# Fitting a helical minibinder to RimM

A protein surface that mixes nonpolar side chains, exposed backbone and charged groups poses an awkward chemical problem. A binder must cover the nonpolar parts closely while providing partners for the polar groups it shields from water. Such was the site on ribosome maturation factor RimM, from a Clostridiales bacterium, addressed here by a 71-residue minibinder. All structures were modelled, and every binding outcome was a prediction drawn from them rather than a measurement.

Target sequence: MSMELIGVATKPQALKGQFRVKPSILNFKTFKKLDNVTIDSRQYNIESVSIRDTFVIIKLEGVDTCEQAEQFRNKQIFADIEVEVDTSFDLNRFAVIISGENIGNVTNINNFGSKDILTISGSQEIMAPIIDGLIIATDESAKTITMDKNIFESVAVYED

Starting binder: NILFKETYKVLMYIKKLVKKEGVDLDLAEYLLFQVELSVKRSKELSEKEKKTLMDFINYIKKLIEEKEKQQ

The binder's first helix lay across target strands bearing Asn110, Met127 and Val157, while its second ran past target Lys22, Thr54 and the loop from Phe112 to Lys115. Each variant was made from, and compared with, the best design so far, called the parent sequence.

## The second helix and the target loop

The variant E29D+Q34N shortened two side chains on the second helix. Binder Glu29 had rested against target Lys22, while Gln34 had hydrogen-bonded to the backbone of target Pro23 and touched Phe112 and Gly113. The pair was flagged as probably binding more tightly than the parent sequence.

Asp29 formed a salt bridge with Lys22, and Asn34 kept the backbone bond while settling against Gly113 and Ser114. The shorter side chains may have placed their polar groups better, although neither could be credited alone. Both substitutions were carried forward.

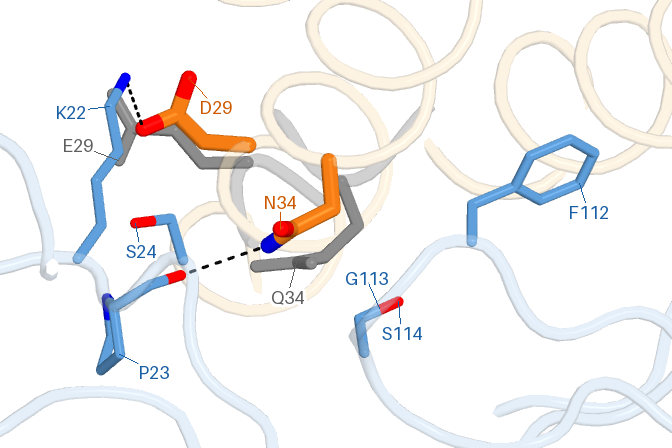
E29D+Q34N near target Lys22, Pro23, Gly113 and Ser114, with old side chains gray, new ones orange and target residues blue. Each close-up shows one of several predicted models, with close polar atoms joined by dashes; the text follows the consensus of the predictions, so the two can differ.

Y30M+L31S altered the middle of the same helix. Binder Tyr30 had lain among target Pro23, Phe28, Thr54, Ser114 and Lys115, and Leu31 against Lys115 and Pro129. Once these substitutions were made, the binder was predicted to grip far more loosely than the parent sequence. No reliable bound arrangement emerged, so new contacts could not be assigned. Removing a ring and a neighboring nonpolar side chain together probably cost too much packing.

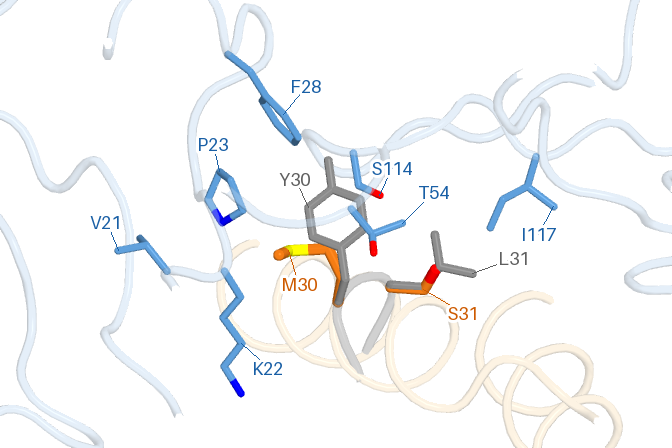
Y30M+L31S superimposed on the parent pose, near target Pro23, Phe28, Thr54 and Ser114.

## The aromatic positions and their neighbors

Y13L replaced a first-helix tyrosine that had contacted target Ile117, Met127, Pro129 and Val157 and hydrogen-bonded to the Val155 backbone. The variant was predicted to be a worse binder of RimM than the parent sequence. Leu13 retained much of the nonpolar contact but lost Pro129 and the hydrogen bond. Tyrosine probably suited this spot because its ring covered the nonpolar surface while its hydroxyl reached the backbone beyond.

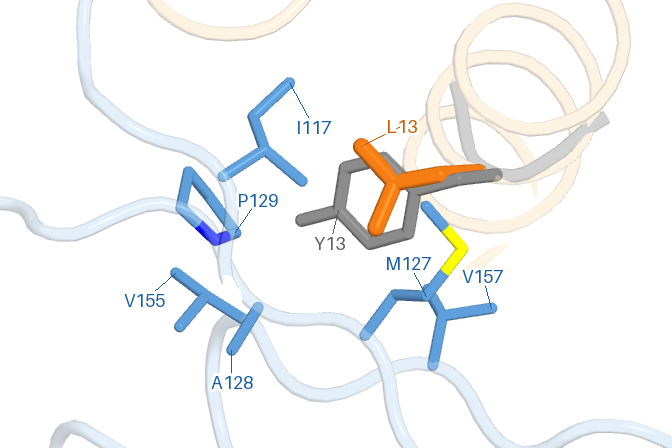
Y13L among target Ile117, Met127, Pro129, Val155 and Val157.

V10I+F33Y enlarged one residue on each helix. Binder Val10 had touched target Asn110 and Phe112, and binder Phe33 had covered Val8, Lys22 and Ser24. Relative to the parent sequence, the pair made the computed interaction much weaker. Both residues kept their partners, Ile10 added target Ile117, and binder Leu31 lost target Lys115. These modest changes did not explain so large a penalty.

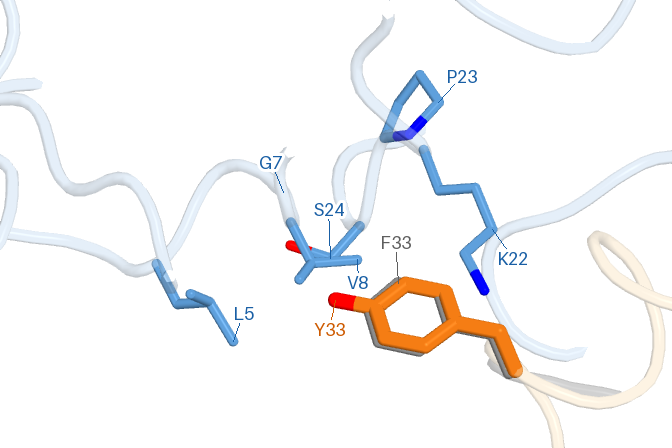
F33Y, from V10I+F33Y, beside target Val8, Lys22 and Ser24.

L17V+Y30S shortened binder Leu17, which had met target Val155 from the first helix, and binder Tyr30, in its niche beside target Pro23 and Phe28. In the model, these substitutions strongly disfavored binding. Val17 only grazed target Val157, Ser30 scarcely reached Thr54, and binder Lys20 lost its hydrogen bond to the target Glu153 backbone. Lost packing was the likely cause, though the two positions' shares could not be separated.

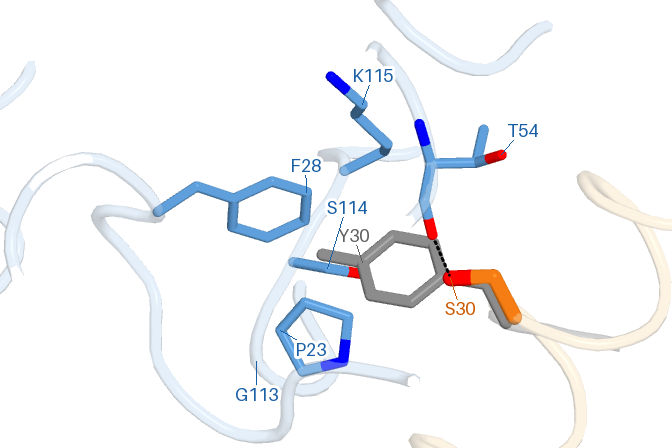
Y30S with target Pro23, Phe28, Thr54, Ser114 and Lys115.

T7S removed a methyl group from binder Thr7, a first-helix neighbor of target Phe112. With this substitution, the target was expected to be held about as tightly as before. Ser7 still touched the ring, suggesting that the methyl had contributed little. The parent sequence was retained.

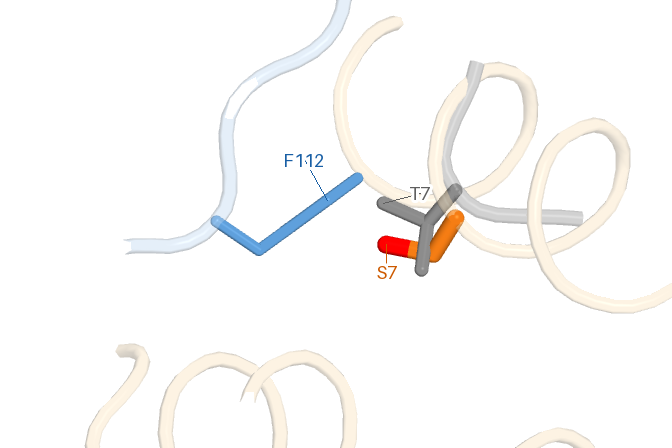
T7S beside target Phe112.

Y13R+F33L exchanged two binder rings: Tyr13, over target Met127 and Pro129, and Phe33, over target Val8, Lys22 and Ser24. The prediction flagged this variant as probably far looser than the parent sequence. Its placement on the target was too uncertain to yield contacts. A charge at the largely nonpolar site of Tyr13 was a plausible liability, but the loss of Phe33 might also have mattered.

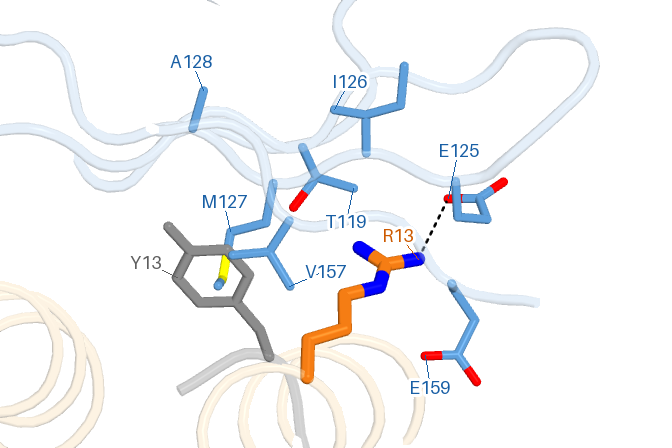
Y13R near target Glu125, Met127, Val157 and Glu159.

## The edge near the target's C terminus

L17F+K20R changed binder Leu17, which had rested on target Val155, and the binder loop residue Lys20, which had hydrogen-bonded to the backbones of target Glu153 and Ala156. Once both were replaced, the predicted grip was about as tight as that of the parent sequence. Phe17 and Arg20 reproduced the old contacts, so their extra bulk apparently found nothing further to engage. Neither was kept.

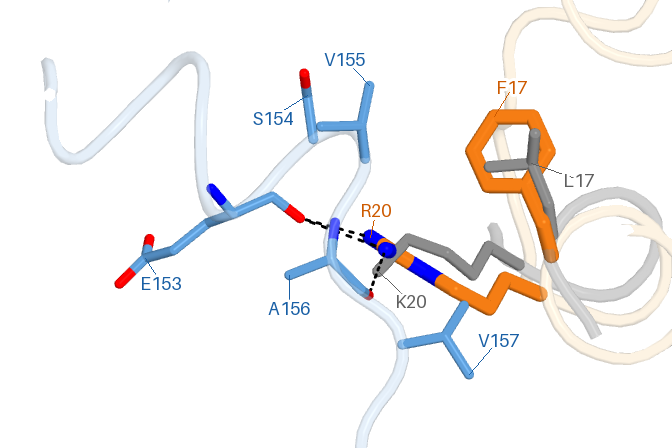
L17F+K20R alongside target Glu153, Val155 and Ala156.

K16Y replaced a first-helix lysine that had leaned on target Val157 and formed a salt bridge with Glu159. Toward RimM, the variant was computed to be a worse binder than the parent sequence. Tyr16 preserved the Val157 contact but could not supply the ion pair, and binder Leu37 lost target Ser24. Lysine probably served both neighbors, with its methylene groups against the valine and its charge beside the glutamate.

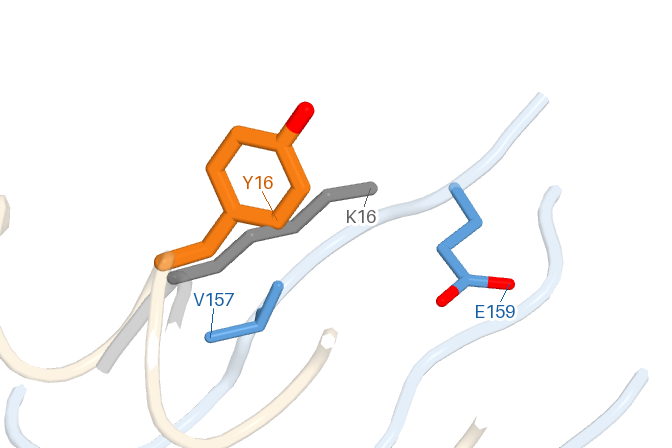
K16Y beside target Val157 and Glu159.

## Along the face of the second helix

F33Y, now made alone, added a hydroxyl to the binder ring that had covered target Val8, Lys22 and Ser24. Relative to the parent sequence, it left the predicted interaction neither appreciably stronger nor weaker, and it was not adopted.

Tyr33 kept the same partners. Binder Leu31 again lost target Lys115, so that loss alone seemed harmless. The comparison pointed to V10I as the source of the earlier penalty, either by itself or in combination with Tyr33.

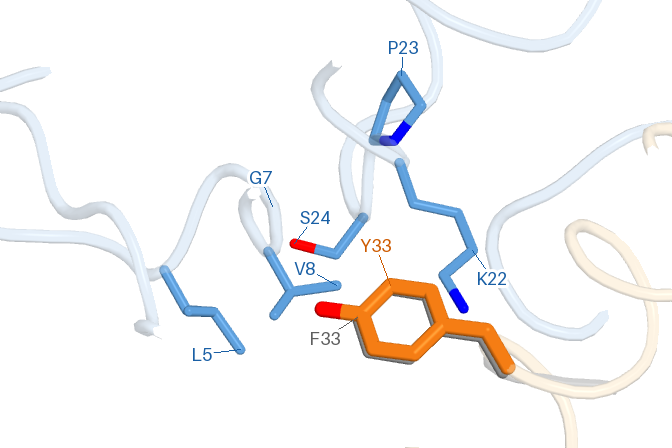
F33Y alone, with target Val8, Lys22 and Ser24.

Y30K put a flexible, charged side chain in place of the binder ring that had touched target Pro23, Phe28, Thr54, Ser114 and Lys115. This substitution was predicted to disfavor binding heavily.

Lys30 found no lasting partner, and the binder shifted. The salt bridges from binder Asp26 and Asp29 to target Arg20 and Lys22 disappeared, as did the contact of binder Leu27 with Thr54. Together with the methionine and serine variants, this suggested that Tyr30 seated the second helix as a whole.

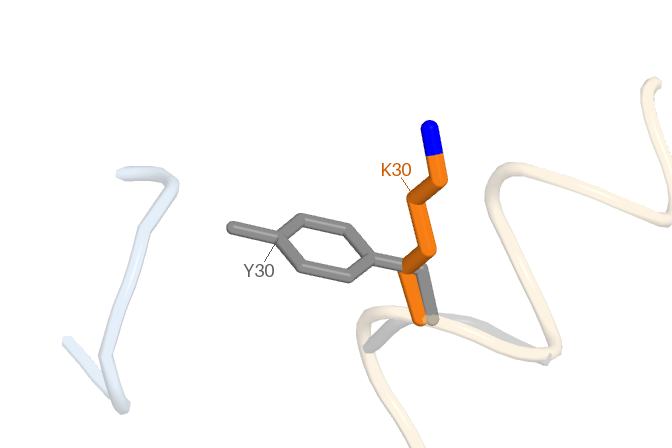
Y30K with the parent binder overlaid on the new pose and no target residue near enough to draw.

V35I lengthened binder Val35, which had met target Phe112 from the second helix. Were it adopted, the model indicated, the target would be held about equally tightly. Ile35 touched the same ring and gained no new partner, so the extra carbon appeared to be merely tolerated. Valine stayed.

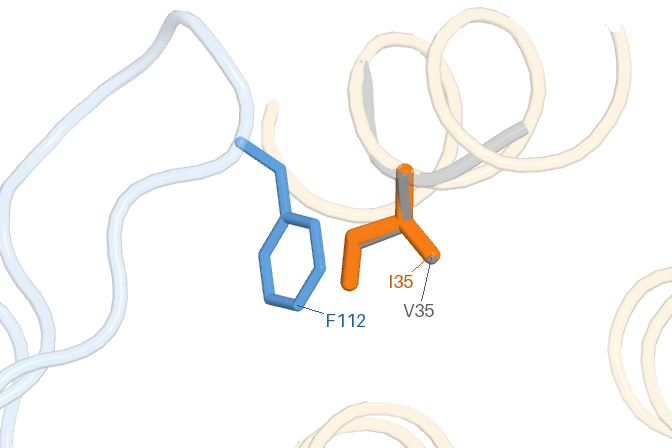
V35I next to target Phe112.

## The central strands and adjoining loops

V10M placed a longer, unbranched side chain where binder Val10 had contacted target Asn110 and Phe112. It was flagged as probably looser than the parent sequence. Met10 touched Phe112 and Ile117 but left Asn110, while binder Leu31 and Ser38 lost target Pro129 and Phe112, respectively. As with isoleucine, added volume here may have disturbed the fit of the neighboring helix.

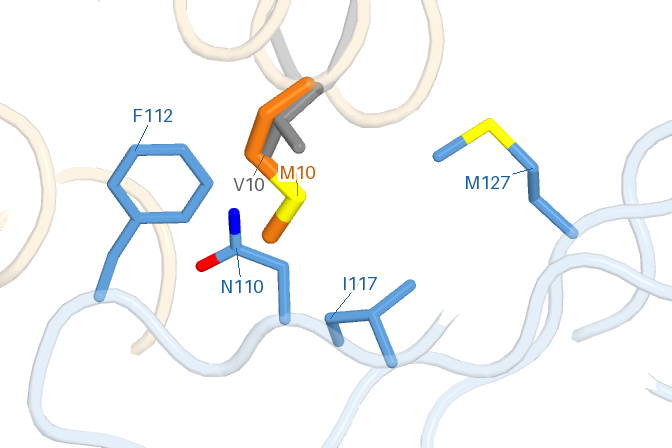
V10M among target Asn110, Phe112, Ile117 and Met127.

K9R changed a first-helix lysine that had paired with target Glu125 and lain against Met127. Once it was made, the binder was expected to grip about as tightly as the parent sequence, which was retained.

Arg9 kept Met127, hydrogen-bonded to target Thr119 and switched its salt bridge to Glu159, which binder Lys16 relinquished. The gains and losses apparently cancelled. Unlike K16Y, this substitution gave Glu159 a replacement partner.

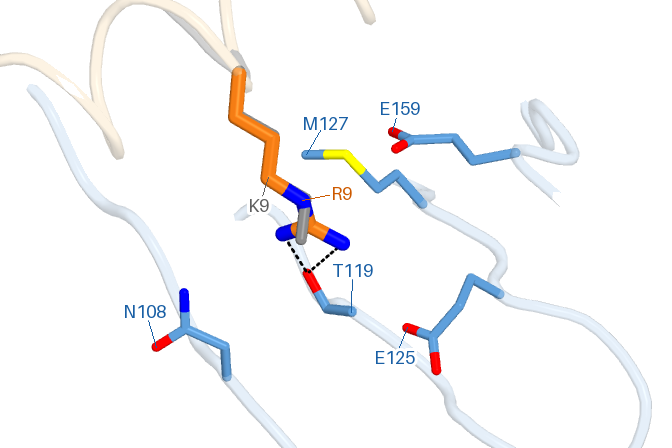
K9R with target Thr119, Glu125, Met127 and Glu159.

L17F+L27I altered binder Leu17, beside target Val155, and the second-helix Leu27, which had spanned target Thr54 and Ile131. The variant was predicted to be a far worse binder than the parent sequence. Phe17 still met Val155, but Ile27 reached only Ile131, and binder Leu31 traded target Lys115 for Ile117. Because L17F had been tolerated alongside K20R, suspicion fell on L27I. Isoleucine branches closer to the backbone and may have been unable to bridge the same gap.

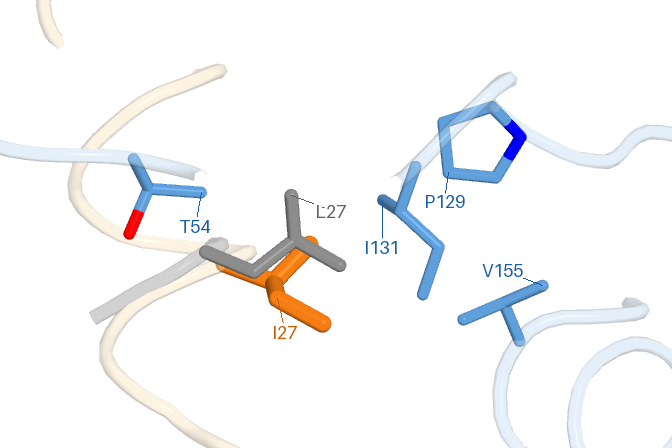
L27I near target Thr54, Pro129 and Ile131.

## Around target Phe112

V10A+S38G trimmed binder Val10, which had touched target Asn110 and Phe112, and Ser38, which had met Phe112 from the second helix. Relative to the parent sequence, the modelled interaction became much weaker. Ala10 merely brushed Asn110 and Ile117, Gly38 hardly met Phe112, and binder Leu37 lost target Ser24. Uncovering the target ring was a likely cost, and glycine may also have destabilized the helix, but neither substitution was tested alone.

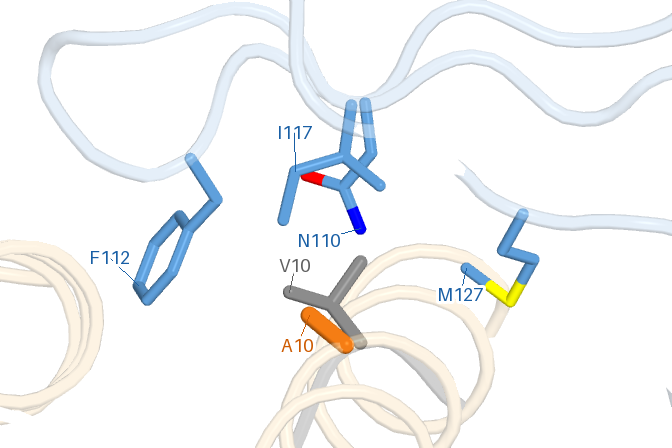
V10A with target Asn110, Phe112 and Ile117.

T7M put a long nonpolar side chain in place of binder Thr7, which had rested against target Phe112. This substitution was predicted to favor binding, and it was carried forward.

Met7 kept that contact, binder Leu3 joined it on the ring, and binder Ser38 gained a hydrogen bond to the Phe112 backbone. Whereas serine had changed little, methionine probably helped enclose the ring more fully. Its greater tendency to form helices may also have contributed.

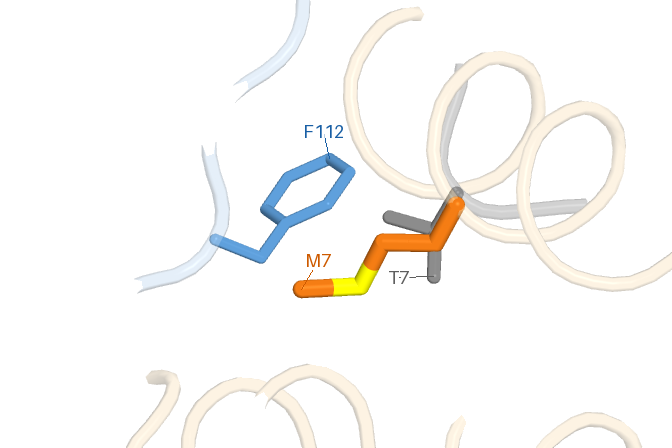
T7M against target Phe112.

## The whole interface

The best design overall was T7M+E29D+Q34N, which was predicted to bind far better than the starting binder.

Final sequence: NILFKEMYKVLMYIKKLVKKEGVDLDLADYLLFNVELSVKRSKELSEKEKKTLMDFINYIKKLIEEKEKQQ

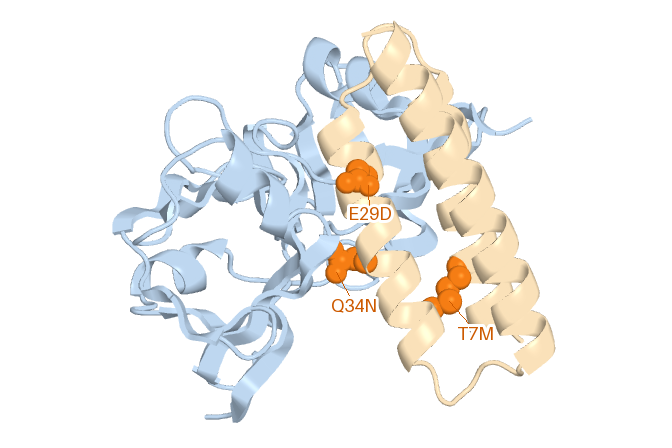
The final complex, with the target pale blue, the binder pale orange and the T7M+E29D+Q34N side chains as orange spheres.

The predictions favored a tyrosine on each binder helix. Tyr30 filled the niche by target Pro23, Phe28 and Thr54, while Tyr13 covered target Met127 and Pro129 and bonded to the Val155 backbone. They also favored surrounding target Phe112 with binder Leu3, Met7, Val10, Val35 and Ser38. Shape appeared to matter most at binder position 10, where every variant with a larger or smaller residue than valine fared worse, and probably at position 27, where leucine was preferred.

Among polar residues, the models favored the short binder pair Asp29 and Asn34, facing target Lys22 and the Pro23 backbone, and a positive partner such as Lys16 for target Glu159. Conservative changes at binder positions 9, 33 and 35, or at 17 and 20 together, were tolerated without predicted gain. The changes to avoid were replacing either tyrosine with a smaller or charged residue, resizing Val10, removing the charge of Lys16, and treating leucine and isoleucine as interchangeable.